# Designing a minibinder against mimivirus L376

A single tyrosine supplies the only aromatic ring at this site, among β-strands bearing valine, isoleucine, threonine, asparagine and lysine side chains. The target is the putative DNA-directed RNA polymerase subunit L376 of Acanthamoeba polyphaga mimivirus.

Target sequence: MAQQSLYFQTKLEDKVSLLPSQMVGNMENYLLENLEAKVKDKVTEHGIVLKVNRIIEYDYGIISKNNFSGTAIYRVKYECLICSPVKNLSIICLVENIVKGYIIAKNGPVIVAIPFNNIDSDKFQLTNGNIVYKNNSNNIQKGDYVKVSIINIKTNLNEKKITTIAKLLDMATNDEIKSYDNDQLLIVNGDVDDEQEFI

Starting 70-residue minibinder: MSEFEKAARELVRKYGYNVDPYGEEDPNDSPETKATFIIFRIADHVGYKDDEKIDRFIEELQQLVKKYQQ

Backbone model:
């Protein structure tokens, strides 16, 4: 029931259109291309699809009588890597900036606003306009890794980022930073072949 | 569109920010929640610059929150 990761593999279905010229030959490649154009790196009702691993199956296409373009709509089931924040999920994020009254942080395509009044007062305090970690008296600053709990999520379909509001829980541990770094590797390796960038 | 959102969009235009500050309206969001999302989109749009202009925008937007949350 409770989601435990911001990023996860899953199976989804969607409707994908093909042109008549795409309904021959290697049709599955055209389905994959058109599916990716529809969902990849965009906010959908399920989250942001970062990678389409493969098409699992597709149903036979249907052309309606009122569709004069000759396009057919296929129901496609596919395997993908998704980024899907949900309320009460704890995530690690990297502080990008501090503006008046807010910490701005991110994890991949998820942007996290942390209002100064939305902090765990057992761990942090507001002193002279700065959020201070009580354990070591250090100010939160750009480049810090923090642990947050998501409170509100704003999804606008077809945008490339999901904006959230969160509560500051703690500074990230070394293990949590490592987990954050591993998640970022999933995003890079899932989107583009990094060996091509080096070659 | 709520009266708060109309006023907030006008404030965005007053400051010359050329971005849709909120996207699709969610009538369940309070003015405070809407303002937080607006600040975030503006900060992201301008590249998280630390300057007096965005601070003034935030202050004025928070005054709008107080006005419409009553």
């Amino acid at each position: 029931m409770a989601q435990q990761s911001l990023y996860f593999q899953t199976k989804l279905e969607d409707k994908v259109s093909l042109l008549p010229s795409q309904m021959v030959g290697n049709m599955e490649n055209y389905l994959l291309e058109n599916l990716e154009a529809k969902v990849k790196d965009k906010v959908t009702e399920h989250g942001i699809v970062l990678k389409v691993n493969r098409i699992i199956e597709y149903d036979y296409g249907i052309i309606s009588k009122n569709n004069f373009s000759g396009t057919a709509i296929y129901r496609v089931k596919y395997e993908c890597l998704i980024c899907s924040p949900v309320k009460n999920l704890s995530i690690i994020c990297l502080v990008e900036n501090i503006v008046k009254g807010y910490i701005i942080a991110k994890n991949g395509p998820v942007i996290v606003a942390i209002p100064f009044n939305n902090i765990d007062s057992d761990k942090f305090q507001l002193t002279n306009g700065n959020i201070v970690y009580k354990n070591n008296s250090n100010n939160i600053q750009k480049g810090d890794y923090v642990k947050v709990s998501i409170i509100n999520i704003k999804t606008n379909l077809n945008e490339k980022k999901i904006t959230t509001i969160a509560k500051l829980l703690d500074m990230a541990t070394n293990d949590e930073i490592k987990s954050y770094d591993n998640d970022q590797l999933l995003i890079v390796n899932g989107d583009v072949d990094d060996e091509q960038e080096f070659i | 569109m709520s009266e708060f959102e109309k006023a907030a969009r006008e404030l965005v235009r007053k400051y010359g920010y050329n971005v849709d500050p909120y996207g699709e309206e969610d009538p369940n969001d309070s003015p405070e929640t809407k303002a937080t999302f607006i600040i975030f989109r503006i900060a992201d749009h301008v590249g998280y610059k630390d300057d007096e202009k965005i601070d003034r925008f935030i202050e004025e937007l928070q005054q709008l929150v107080k006005k419409y949350q009553q």

All structures and binding changes here come from computational prediction, not measurement. Each round alters the template, meaning the best design so far, and its substitutions are dropped unless stated otherwise. Residues cited with numbers up to 70 belong to the binder; higher numbers, such as Tyr102, belong to the target.

## Round 1

Alanine 43 to valine changes a helix 2 residue with no lasting target contact. The resulting complex is predicted to hold together more tightly than the template's. Val43 rests against target Val99, probably filling a hydrophobic gap that alanine cannot span. The substitution is kept.

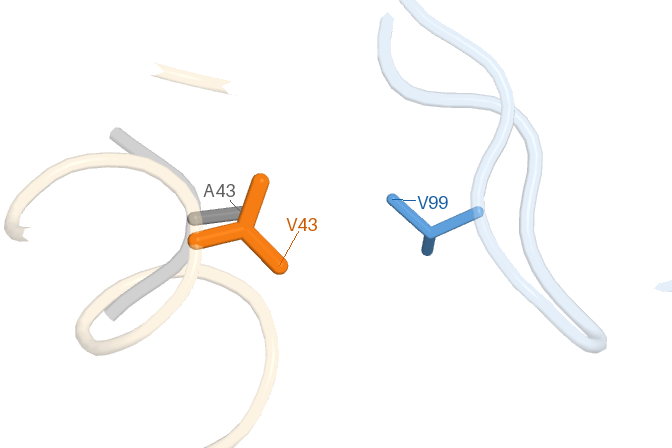
Alanine 43 to valine beside Val99, with the old side chain gray, the new one orange and target residues blue. These views use one predicted model apiece and draw its polar contacts as dashes; some don't hold up in repeat predictions, and the text doesn't count them.

## Round 2

Tyrosine 48 to leucine alters a loop residue that lies against target Asn97 and makes a backbone hydrogen bond to it; isoleucine 58 to tryptophan alters a helix 3 contact with Val99 and Lys100. The variant is predicted to bind far less strongly than the template. No reliable pose emerges. Tryptophan may be too bulky here, but neither change is isolated.

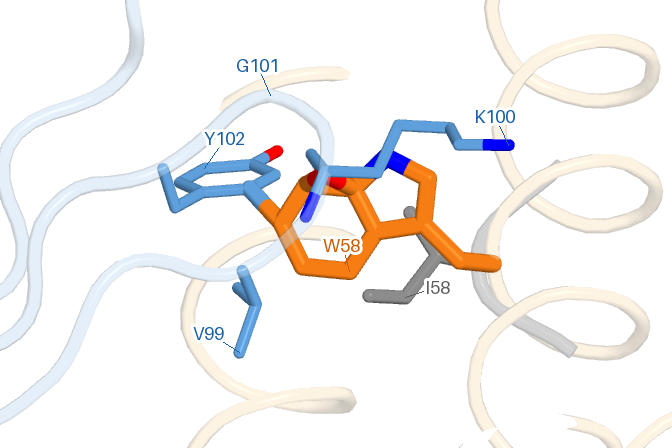
Isoleucine 58 to tryptophan, with target Val99, Lys100, Gly101 and Tyr102.

## Round 3

Tyrosine 48 to glycine removes the side chain beside target Asn97. Versus the template, modelled binding is worse. Gly48 only grazes Asn97, and binder Tyr22 leaves Lys154. New contacts, from binder Asp44 to Lys106 and Ile54 to Val99, apparently fail to compensate in this template.

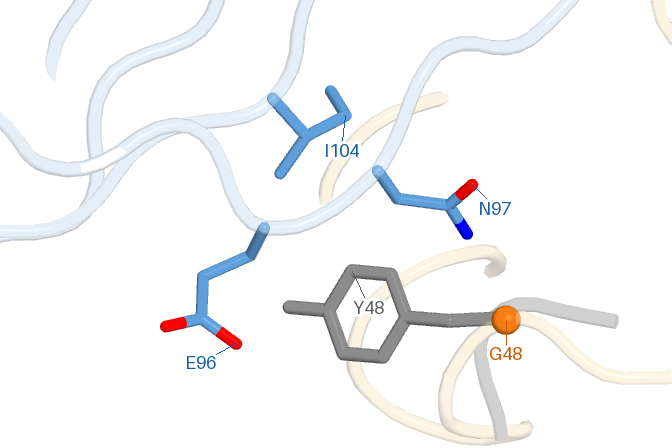
Tyrosine 48 to glycine, with target Glu96, Asn97 and Ile104.

## Round 4

Threonine 36 to leucine accompanies phenylalanine 37 to tryptophan in helix 2. Thr36 touches target Tyr102 and Ile165, while Phe37 spans Asn152, Lys154 and Thr163 through Ile165. The predicted result is a large loss of binding relative to the template. The binder cannot be placed with confidence, perhaps because one or both larger side chains overfill the space against the strands.

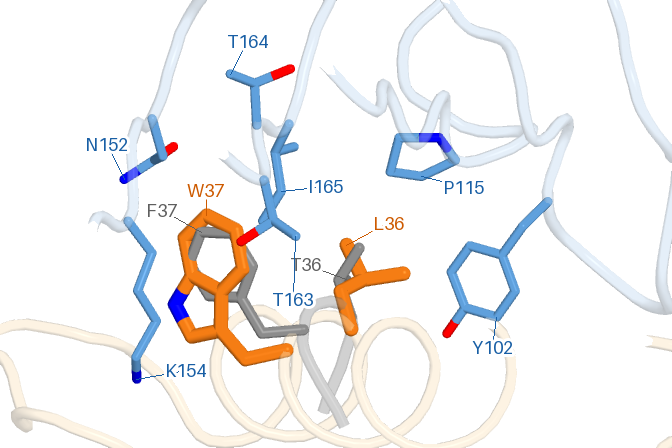
Threonine 36 to leucine and phenylalanine 37 to tryptophan, near target Tyr102, Lys154 and Ile165.

## Round 5

Threonine 33 to phenylalanine changes a helix 2 contact with target Asn152, and phenylalanine 37 to asparagine replaces the ring lying across the strands. The complex is predicted to be far weaker than the template's. Its geometry is uncertain; losing the ring's broad surface is a plausible cause, as is added bulk at position 33.

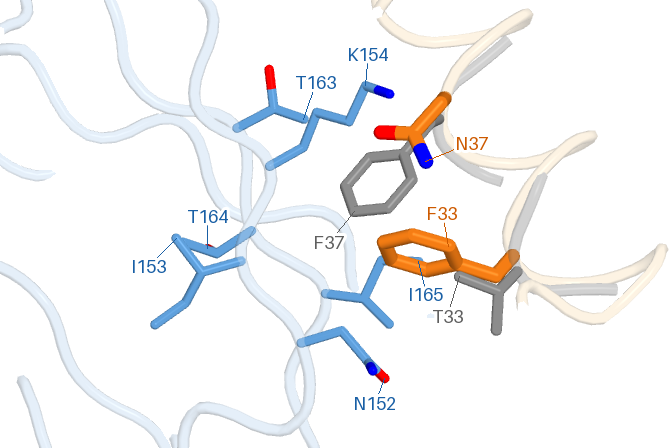
Threonine 33 to phenylalanine and phenylalanine 37 to asparagine, near target Asn152, Lys154 and Ile165.

## Round 6

This round combines glutamate 25 to leucine, phenylalanine 40 to alanine and glutamate 59 to aspartate. Loop residue Glu25 has no stable partner, Phe40 in helix 2 meets target Ile104, Ile111 and Thr163, and Glu59 in helix 3 forms a salt bridge with Lys100. The variant is expected to bind far more strongly than the template.

Leu25 leans on Lys154, Asp59 retains the bridge, and Ala40 only skims the strands. Binder Val43 now reaches Asn97 and Ile104, and Asp44 reaches Ile111, suggesting that a small residue at 40 lets the helix settle closer. The credit cannot be divided, and all three substitutions carry forward.

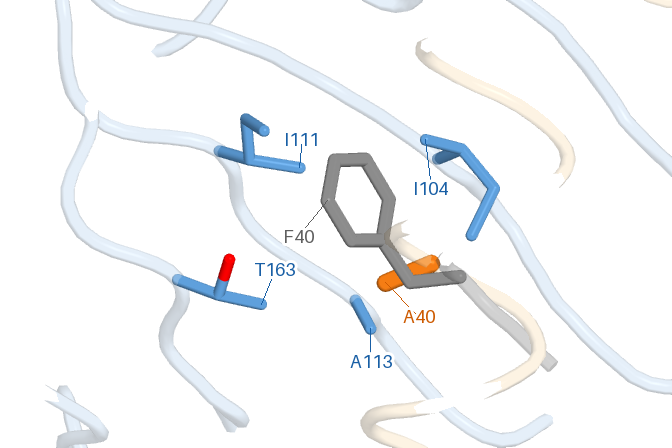
Phenylalanine 40 to alanine, with target Ile104, Ile111, Ala113 and Thr163.

## Round 7

Valine 43 to leucine, aspartate 59 to arginine and glutamine 62 to phenylalanine come together. Val43 touches target Asn97, Val99 and Ile104, Asp59 pairs with Lys100, and Gln62 hydrogen-bonds to Tyr102. Versus the template, predicted binding is far worse. Leu43 loses Asn97, Phe62 trades the hydrogen bond for packing, and Arg59 puts a positive charge beside Lys100, whose backbone bond to binder Asp55 disappears. Repulsion is a likely contributor, though it is not tested alone.

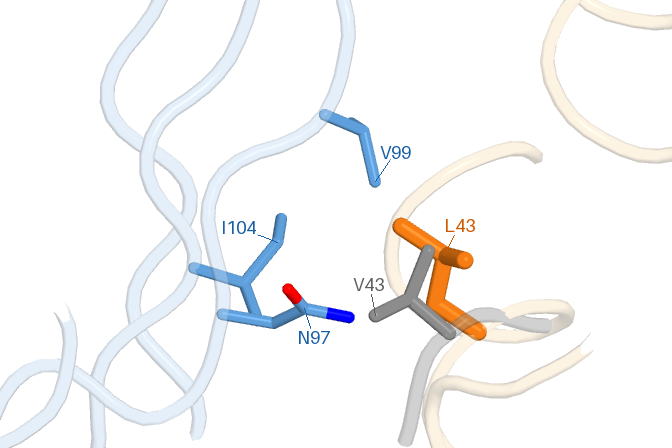
Valine 43 to leucine, with target Asn97, Val99 and Ile104.

## Round 8

Glutamine 62 to isoleucine replaces helix 3's hydrogen-bond partner for target Tyr102. Computed binding is about level with the template's. Ile62 hardly reaches the tyrosine, so the bond seems dispensable, or is offset by new ones from binder Tyr22 and Arg41 to Asn156.

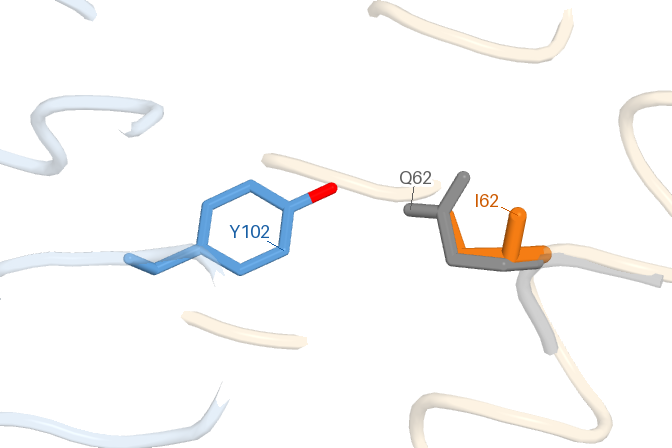
Glutamine 62 to isoleucine, with target Tyr102.

## Round 9

Glutamate 32 to valine replaces a helix 2 residue that also hydrogen-bonds to target Tyr102. The modelled complex is slightly less tight than the template's. Val32 makes no lasting contact, and the missing polar interaction may explain the small cost, despite a new salt bridge from binder Asp20 to Lys154.

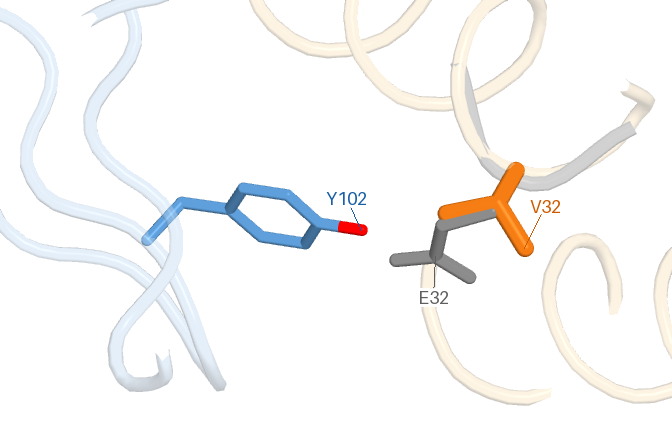
Glutamate 32 to valine, with target Tyr102.

## Round 10

Threonine 36 to valine and phenylalanine 37 to glutamine revisit the residues covering target Tyr102, Asn152 through Lys154, and Thr163 through Ile165. The variant is predicted to bind less strongly than the template. Val36 keeps its partners and adds Pro115. Gln37 hydrogen-bonds to Asn152 but gives up Ile153, Thr164 and Ile165, and binder Leu25 and Arg41 also lose contacts. A flexible amide probably covers this surface less well than a flat ring, although valine may share responsibility.

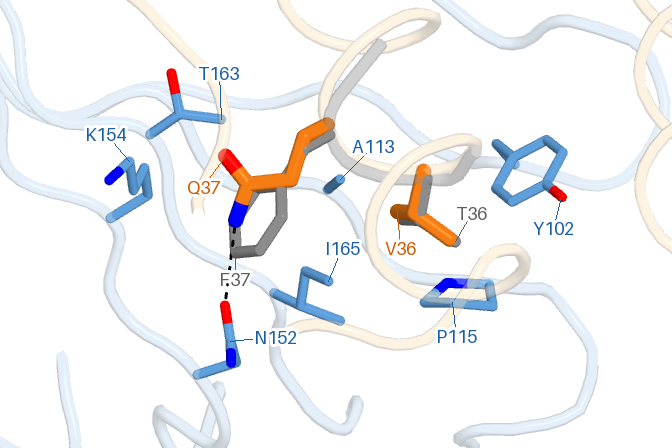
Threonine 36 to valine and phenylalanine 37 to glutamine, near target Tyr102, Pro115, Asn152 and Ile165.

## Round 11

Glycine 23 to leucine and glutamate 24 to glutamine alter a loop where Gly23 brushes target Lys154, Asn156 and Glu159, and Glu24 makes a backbone hydrogen bond to Lys154. Versus the template, the pair is predicted to bind about equally well. Leu23 finds no partner, while Gln24 keeps the bond and touches Asn156. A backbone interaction presumably depends little on the side chain.

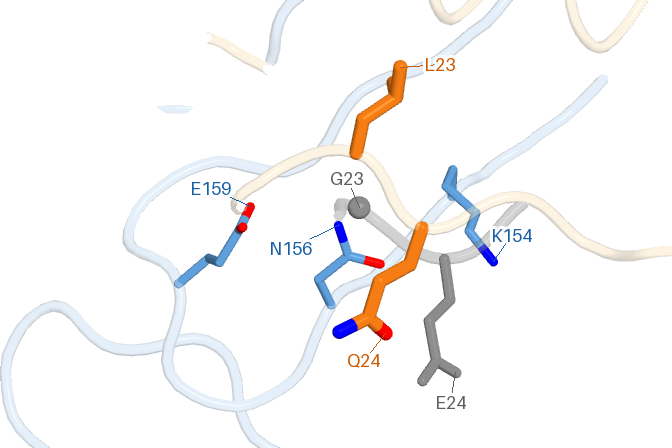
Glycine 23 to leucine and glutamate 24 to glutamine, with target Lys154, Asn156 and Glu159.

## Round 12

Threonine 36 to isoleucine changes the contact with target Tyr102 and Ile165; alanine 40 to leucine enlarges a residue just within reach of Ile104, Ile111, Ala113 and Thr163. The computed result is a loss of binding relative to the template. Ile36 keeps the same partners. Leu40 presses on Ile104, Ala113 and Thr163, but binder Val43 loses Asn97 and Ile104. This mirrors round 6 and suggests that bulk at 40 props the helix away, though neither round isolates it.

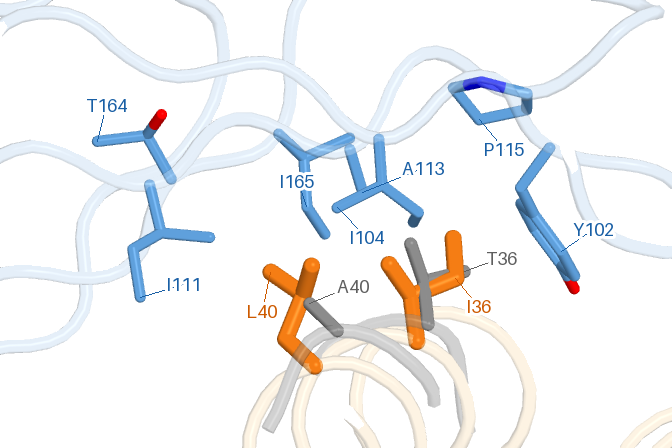
Threonine 36 to isoleucine and alanine 40 to leucine, near target Tyr102, Ile104, Ala113 and Ile165.

## Round 13

Arginine 41 to tyrosine replaces helix 2's salt-bridge partner for target Glu159. The complex is expected to be about as tight as the template's. Tyr41 has no persistent contact and binder Gln62 loses its hydrogen bond, while Tyr22 gains Lys154, Asn156 and Thr163. The bridge appears replaceable.

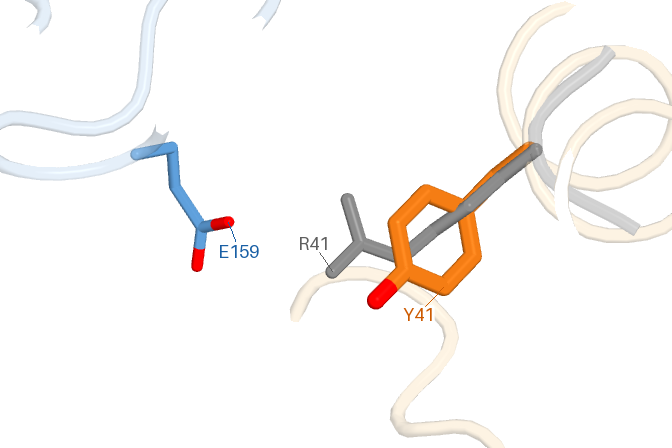
Arginine 41 to tyrosine, with target Glu159.

## Round 14

Tyrosine 22 to isoleucine and tyrosine 48 to glycine alter separate loops. Tyr22 has no stable contact in this template, and Tyr48 rests on target Asn97 and Val99. The variant is predicted to bind more strongly than the template, and both substitutions are kept.

Ile22 makes a backbone hydrogen bond to Lys154, Gly48 scarcely meets Asn97, and binder Arg41 settles onto Ile111 and Thr163. Gly48 alone was unfavorable in round 3, so the gain may come from Ile22, or the round 6 changes may have made Tyr48 unnecessary.

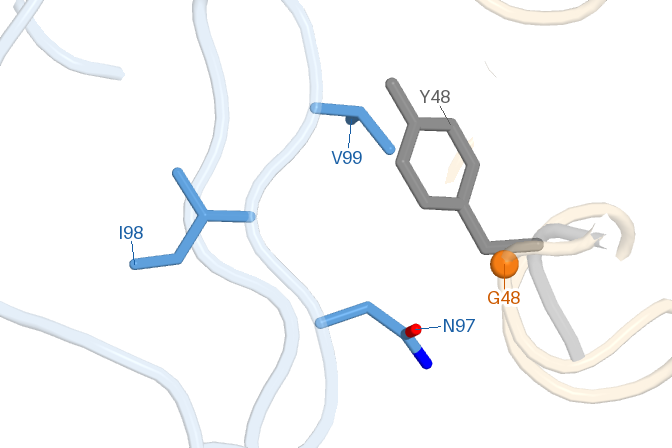
Tyrosine 48 to glycine, with target Asn97, Ile98 and Val99.

## Round 15

Glutamate 24 to proline joins threonine 33 to valine and glutamine 63 to glutamate. Glu24 now makes its backbone bond to target Asn156, Thr33 lightly touches Asn152 and Ile165, and Gln63 has no regular partner. Versus the template, modelled binding is about equal. Pro24 preserves the bond, Val33 sits more firmly on both neighbors, and Glu63 stays free. Contacts lost by binder Arg41 and Ile58 may cancel the added packing.

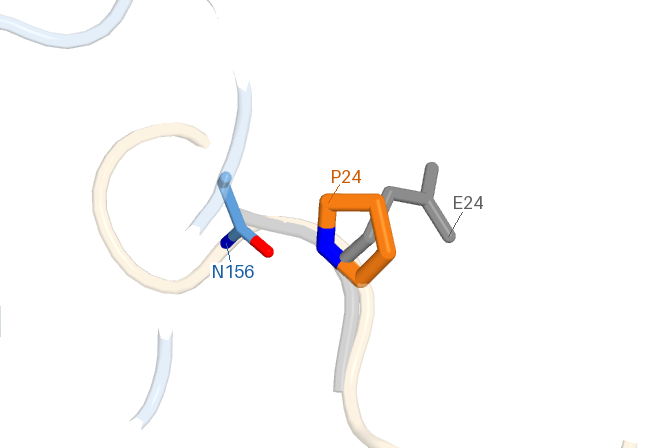
Glutamate 24 to proline, with target Asn156.

## Round 16

Aspartate 44 to tryptophan replaces a helix 2 residue that touches target Ile111 and forms a salt bridge with Lys161. The prediction for binding is near parity with the template. Trp44 lies against Lys106, Ile111 and Lys161, so broader packing plausibly makes up for the lost charge pair.

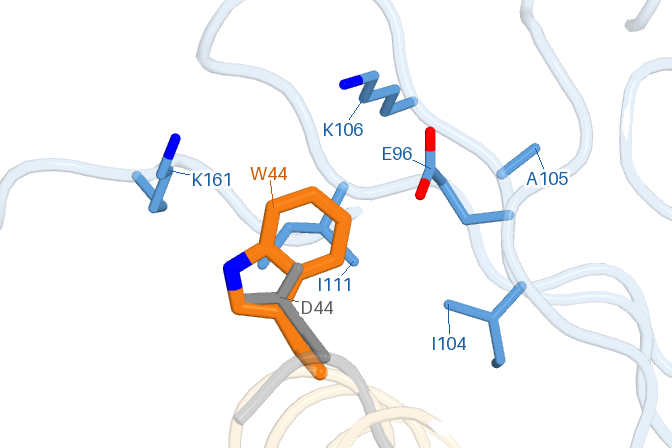
Aspartate 44 to tryptophan, near target Lys106, Ile111 and Lys161.

## Round 17

Glutamate 24 to asparagine and glutamine 62 to glutamate alter the residues bonded to target Asn156 and Tyr102, respectively. The complex is computed to be about as tight as the template's. Glu62 still hydrogen-bonds to Tyr102. Asn24 and Gly23 take over backbone bonding to Lys154 from Ile22, suggesting that the loop has several comparable arrangements.

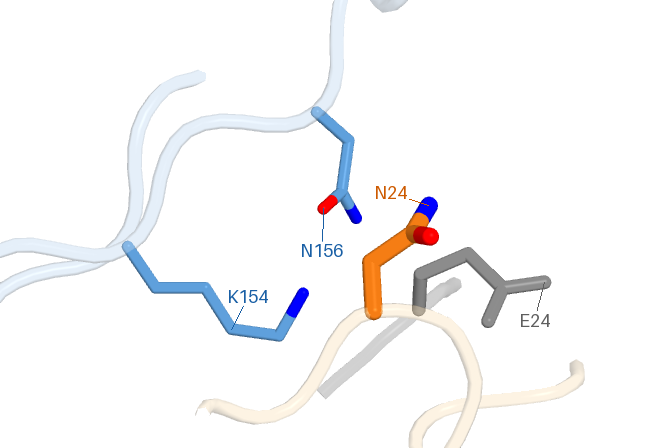
Glutamate 24 to asparagine, with target Lys154 and Asn156.

## Round 18

Glutamine 62 to methionine exchanges the amide bonded to target Tyr102 for a nonpolar chain. The variant is predicted to bind about as strongly as the template. Met62 only grazes Tyr102 and binder Ile58 slips off it, which again suggests that this hydrogen bond contributes little.

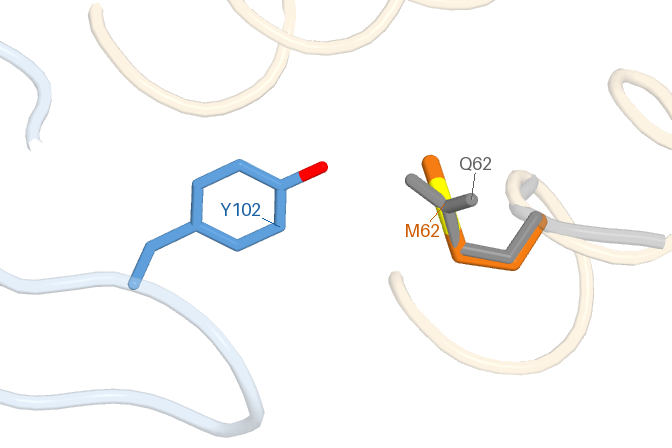
Glutamine 62 to methionine, with target Tyr102.

## Round 19

Arginine 41 to lysine shortens a side chain resting on target Ile111 and Thr163. Versus the template, the variant is expected to bind about equally well. Lys41 keeps Thr163 and swaps Ile111 for a salt bridge with Glu159, apparently an even trade.

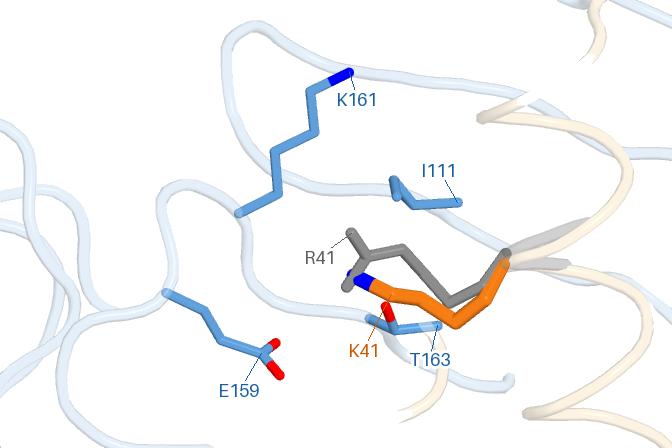
Arginine 41 to lysine, with target Ile111, Glu159, Lys161 and Thr163.

## The best design

The round 14 variant ranks highest, with a confidently modelled interface and predicted binding far better than the start's. It differs from the start at Ile22, Leu25, Ala40, Val43, Gly48 and Asp59.

Final sequence: MSEFEKAARELVRKYGYNVDPIGELDPNDSPETKATFIIARIVDHVGGKDDEKIDRFIDELQQLVKKYQQ

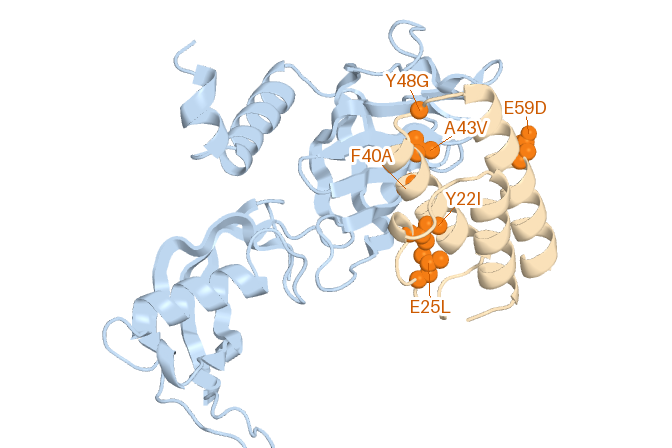
The final complex, with the target pale blue, the binder pale orange and side chains that differ from the start as orange spheres.

## What the target wants

The predictions favor a binder whose helix 2 lies close against the target's strands. Phenylalanine at 37 covers Asn152 through Lys154 and Thr163 through Ile165, a compact threonine at 36 meets Tyr102 and Ile165, alanine at 40 leaves room, and valine at 43 reaches Val99 and Ile104. Only the valine's benefit is shown by a single substitution.

On either side, the favored designs offer target Lys100 an acidic residue at 59, cover Val99 with isoleucines at 54 and 58, and present loop backbone at 22 to 24 to Lys154 and Asn156, with leucine at 25 alongside. Glutamate is slightly preferred to valine at 32. Positions 24, 41, 44 and 62 tolerate varied chemistry, while the value of glycine at 48 may depend on context.

The predictions argue against replacing Phe37, adding bulk at 36, 40 or 58, or placing a positive charge beside target Lys100, although each of these warnings rests on combined substitutions.